The starting design is a nanobody of 114 residues, directed at a DUF3293 domain-containing protein from Roseobacteraceae.

Target sequence: MDPSDVSSEKVAAYEATHYQVGSGTDAFVMRVGKFSANLNALFERNEKDCAIFITAFNPLGETQGIEANEEAQSRLYEQLCAITEVVIEGVGADPTGAWPPEASYLALGVDQKMAEHLGRSFRQDVVLWAGADAVPRLLFLR

Starting nanobody: DVQLQESGGGLVQAGGSLRLSCAASGSTLGDIAAGWWRQAPGKEREFVARIFLAEEIQLADSVKGRFTISIDSAENTLALQMNRLKPEDTAVYYCFAVDGDLYWGQGTQVTVSS

Residues are numbered sequentially along each chain, not by an antibody scheme. All structures and binding effects here are predictions from computer models, not measurements.

The nanobody lies across two helical stretches of the target and their neighbouring loops. Its CDR3 residues F96, V98, G100 and L102 cover the target's E78, Q79, A82 and I83, while framework residues W37 and F47 meet A82 and E85. In CDR2, R50 hydrogen-bonds to the target backbone at I83 and G109, and F52 rests against K113, M114 and H117. The binder's E55 forms a salt bridge with the target's K113, and its E56 sits near the like-charged D111.

The first variant, A33->V, gives an interface predicted to be more stable. This CDR1 alanine only grazes the target's I83 and M114, whereas valine settles against both. Its extra methyl groups probably fill space beside these hydrophobic side chains. V33 is carried forward.

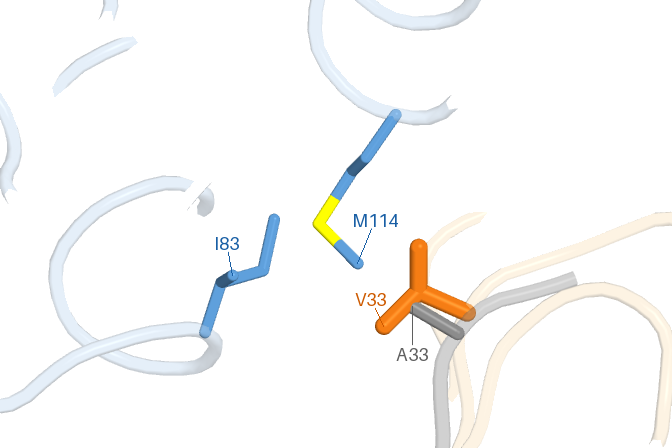
A33->V beside target I83 and M114, with the old side chain gray, the new one orange and target residues blue. These views use one predicted model apiece and draw its polar contacts as dashes; only those that persist from model to model count as bonds in the text.

The L102->V variant is a stronger predicted binder than the best design so far. In CDR3, valine keeps leucine's contacts with the target's E78 and A82 and adds Q79, although the binder's G100 and D101 lose bonds to R75 seen in the preceding model. A shorter side chain may sit more snugly against this helix. V102 is kept.

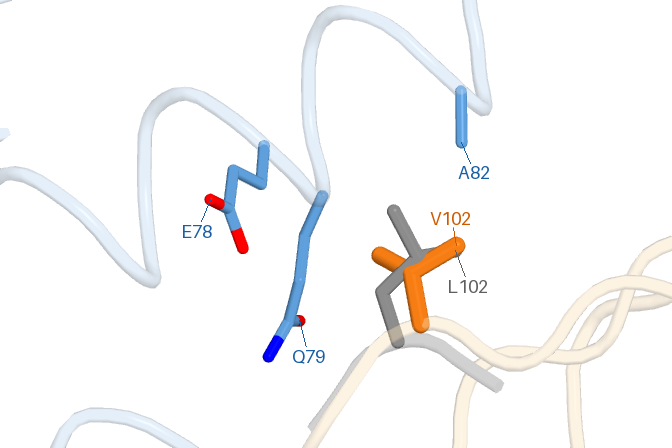
L102->V with target E78, Q79 and A82.

The predicted outcome of E56->H is no real change in binding. Histidine replaces the repulsion from the target's D111 with a hydrogen bond, but gives up a salt bridge that E56 now makes with K113. The effects plausibly cancel, and E56 stays.

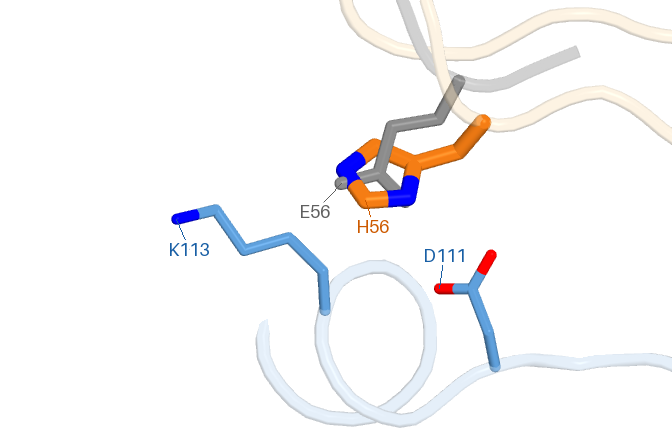
E56->H with target D111 and K113.

After F52->D/F96->Y/G100->R, the modelled interface is far less stable. The variant cannot be placed reliably on the target, so its contacts are unknown. Replacing the binder's F52 with a charge beside the target's M114 could be costly, but the edits cannot be separated. None is kept.

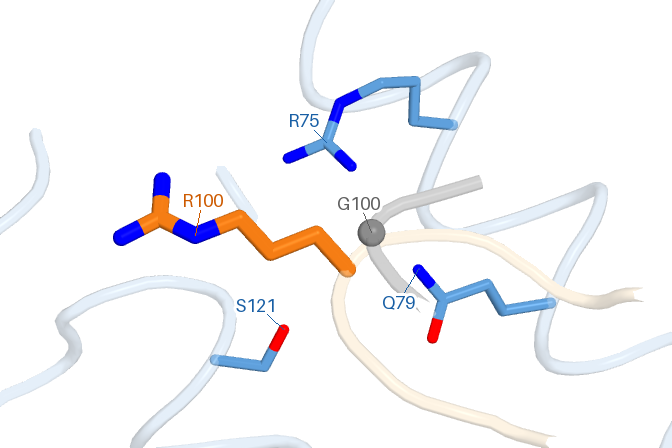
G100->R with target R75, Q79 and S121.

The G30->S/R50->H/V98->I variant is predicted to bind far more strongly than the best design so far. Position 30 in CDR1 has no lasting target contact either way. H50 preserves arginine's backbone hydrogen bonds and its contact with the target's I83 and M114, while I98 extends from Q79 to reach I83. The binder's E56 also trades its salt bridge for bonds to the K113 and M114 backbone. This comparison cannot assign the credit, and all three edits go forward.

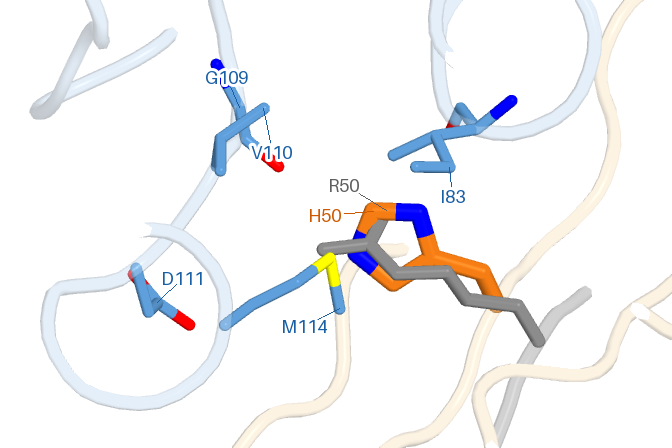
R50->H with target I83, G109, V110, D111 and M114.

D31->S/E56->M/G100->H brings a predicted loss of binding. Position 31 only brushes the target's H117, before and after. H100 adds hydrogen bonds to R75, and M56 removes the repulsion from D111, but methionine's side chain cannot replace glutamate's bonds to the backbone of Q112, K113 and M114. Those losses may outweigh the gains, though no edit is isolated. The variant is dropped.

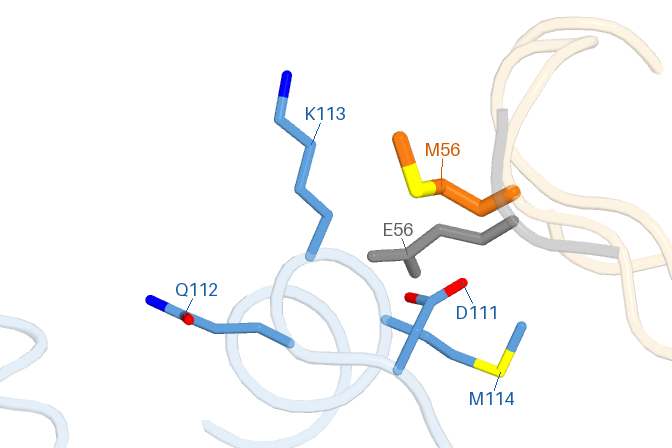
E56->M with target D111, Q112, K113 and M114.

The interface after F52->L is more stable in the prediction. Leucine touches the same target residues as phenylalanine: K113, M114 and H117. Elsewhere, the binder's R45, F47 and Q58 gain hydrogen bonds to C81, E85 and G109 respectively, while E55 loses its salt bridge and E56 its backbone bonds to K113 and M114. The smaller side chain may let the whole nanobody settle differently. L52 is adopted.

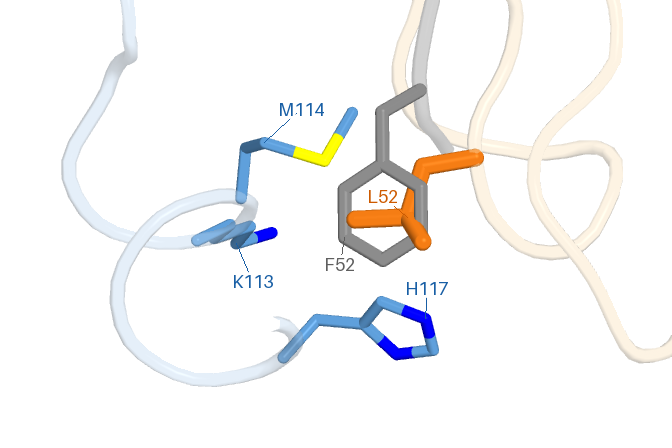
F52->L with target K113, M114 and H117.

The H50->R variant, which restores the starting residue, is a weaker predicted binder. Arginine retains the contacts with the target's I83 and M114 and bonds to the G109 backbone, which histidine no longer does, but the binder's Q58 loses its own bond there. A compact ring may suit this hydrophobic spot better than a long, charged chain. H50 stays, and this reversal suggests it contributed to the earlier gain.

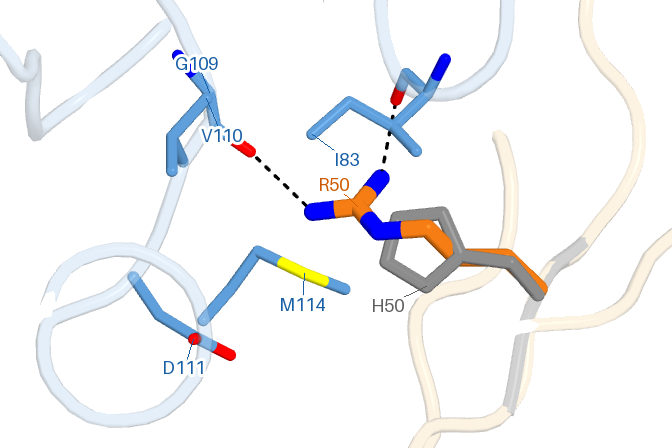
H50->R with target I83, G109, V110, D111 and M114.

The outcome of I98->L is a large predicted loss of binding. Leucine still touches the target's Q79 but loses I83. Although the binder's F96 picks up I83, H50 loses its bond to that residue's backbone and W37 loses contact with T84. The two isomers are equally large, so the position of the branch probably matters. I98 is retained.

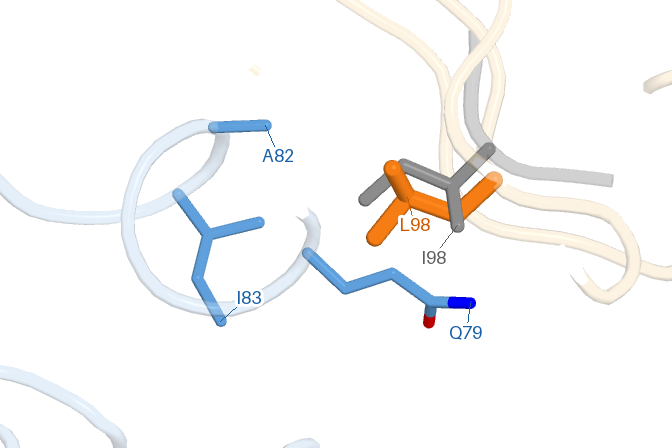
I98->L with target Q79, A82 and I83.

With V102->I, the interface is predicted to be much less stable. Valine fits closely against the target's E78, Q79 and A82, while isoleucine only skims them. The binder's G100 gains a bond to R75, but W37 loses T84 and E85, and R45 loses C81. Since leucine also fared worse than valine, this site seems to have little room for an extra carbon. V102 stays.

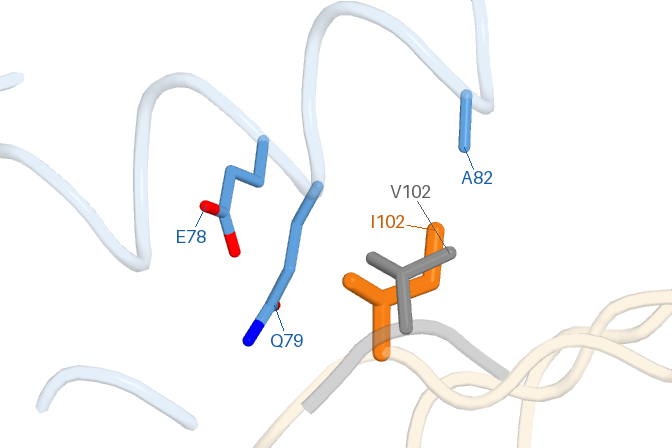
V102->I with target E78, Q79 and A82.

The G100->D variant is expected to bind about as well as the best design so far. It keeps the hydrogen bond to the target's Q79 and adds one to R75. Both come from the binder's backbone, which may explain why the new side chain matters little. G100 is kept.

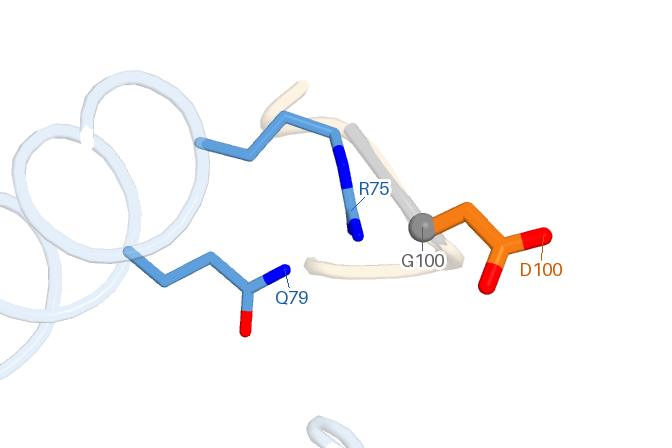
G100->D with target R75 and Q79.

V33->T/H50->K/G100->S leads to a large loss of predicted binding, and the models yield no dependable arrangement of the complex. T33 and K50 would bring a hydroxyl and a charge to the hydrophobic patch around the target's I83 and M114. That is a possible cause, but there are no contacts to check it against. The edits are discarded.

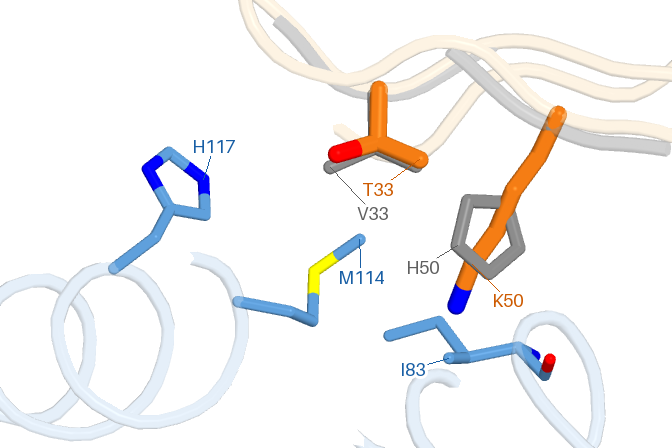
H50->K and V33->T, laid onto the earlier design's pose, with target I83, M114 and H117.

The computed interface after V33->T/L52->F/E56->N is far less stable. T33 still meets the target's M114, and F52 still meets K113, M114 and H117, but N56 is only loosely in touch with D111 and K113. The binder's R45 and F47 lose the bonds that arrived with L52. Restoring phenylalanine probably accounts for part of the loss, with the other edits' share unknown. None is carried forward.

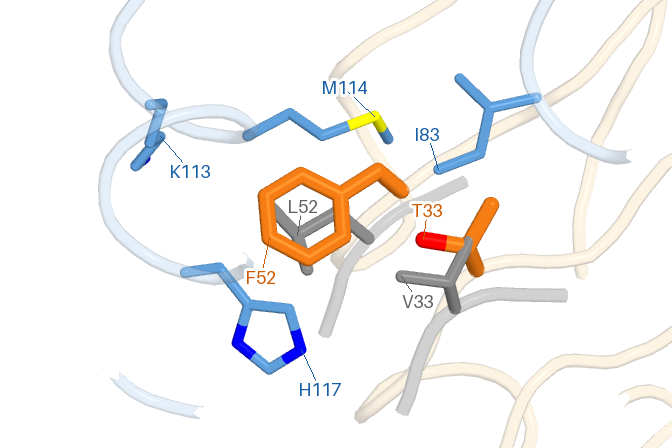
L52->F and V33->T with target I83, K113, M114 and H117.

The H50->W variant is much like the best design so far in predicted binding. Tryptophan keeps the bond to the target's I83 backbone and the contacts with I83 and M114, and also reaches D111. The binder's F47 gains I83, while R45 loses its bond to C81. The site appears to accept either ring with a hydrogen-bond donor, without rewarding the larger one. H50 remains.

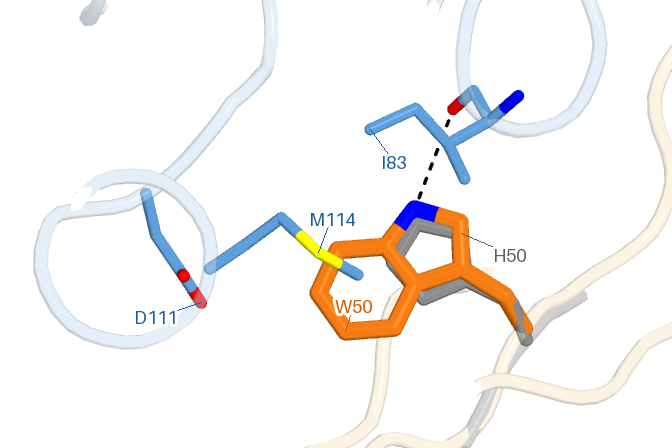
H50->W with target I83, D111 and M114.

The predicted outcome of F96->N is a loss of binding. Phenylalanine lies against the target's A82, whereas asparagine hydrogen-bonds to its backbone. The binder's I98 and W104 close in on A82, but H50 loses its hold on I83 and R45 its bond to C81. The new polar contact apparently does not make up for the missing ring, so F96 stays.

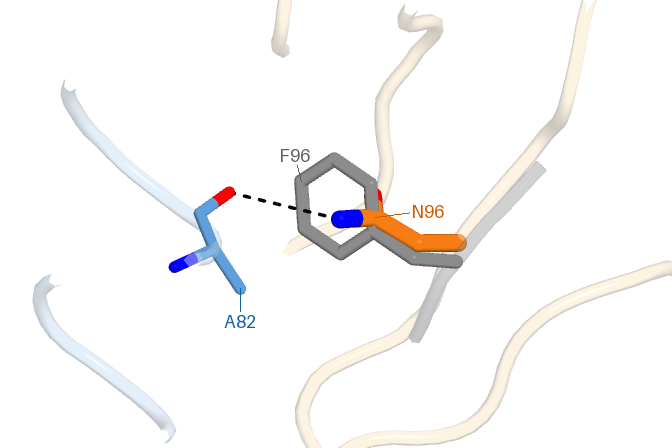
F96->N with target A82.

The best design overall carries G30->S/A33->V/R50->H/F52->L/V98->I/L102->V. It is predicted to bind far better than the starting design, and its interface is modelled with confidence.

Final nanobody: DVQLQESGGGLVQAGGSLRLSCAASGSTLSDIVAGWWRQAPGKEREFVAHILLAEEIQLADSVKGRFTISIDSAENTLALQMNRLKPEDTAVYYCFAIDGDVYWGQGTQVTVSS

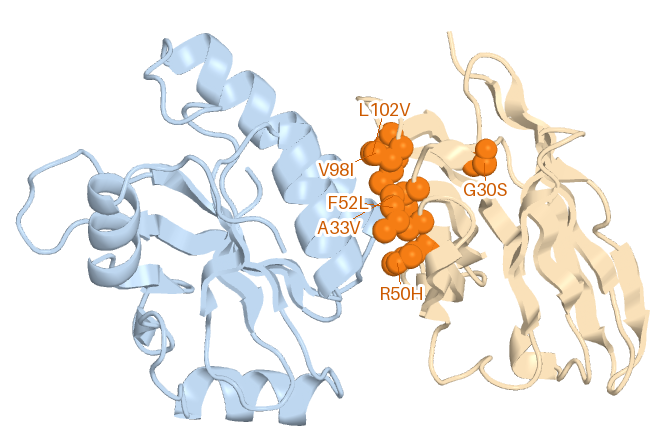
The whole final complex, with the target pale blue, the binder pale orange and side chains that differ from the start as orange spheres.

For this target, the predictions favor closely fitted hydrophobic side chains over A82, I83 and M114. On the binder, that means valine at 33, leucine rather than phenylalanine at 52, phenylalanine at 96, isoleucine at 98 and valine at 102. Position 50 does best with a ring that can donate a hydrogen bond to the target's I83 backbone, either histidine or tryptophan. Around this core, the binder's W37, R45, F47 and Q58 bond to the target backbone at A82, C81, E85 and G109, and such contacts can shift with edits made elsewhere.

The models are more tolerant at the edges, accepting histidine at binder position 56 and aspartate at 100 without a gain. They argue against arginine at 50, asparagine at 96, leucine at 98 and the larger leucine or isoleucine at 102. Polar or charged residues at 33 and 52 also call for caution, though they appear only alongside other edits. Here, an added hydrogen bond or a relieved repulsion is a poorer guide to predicted binding than the fit of the core.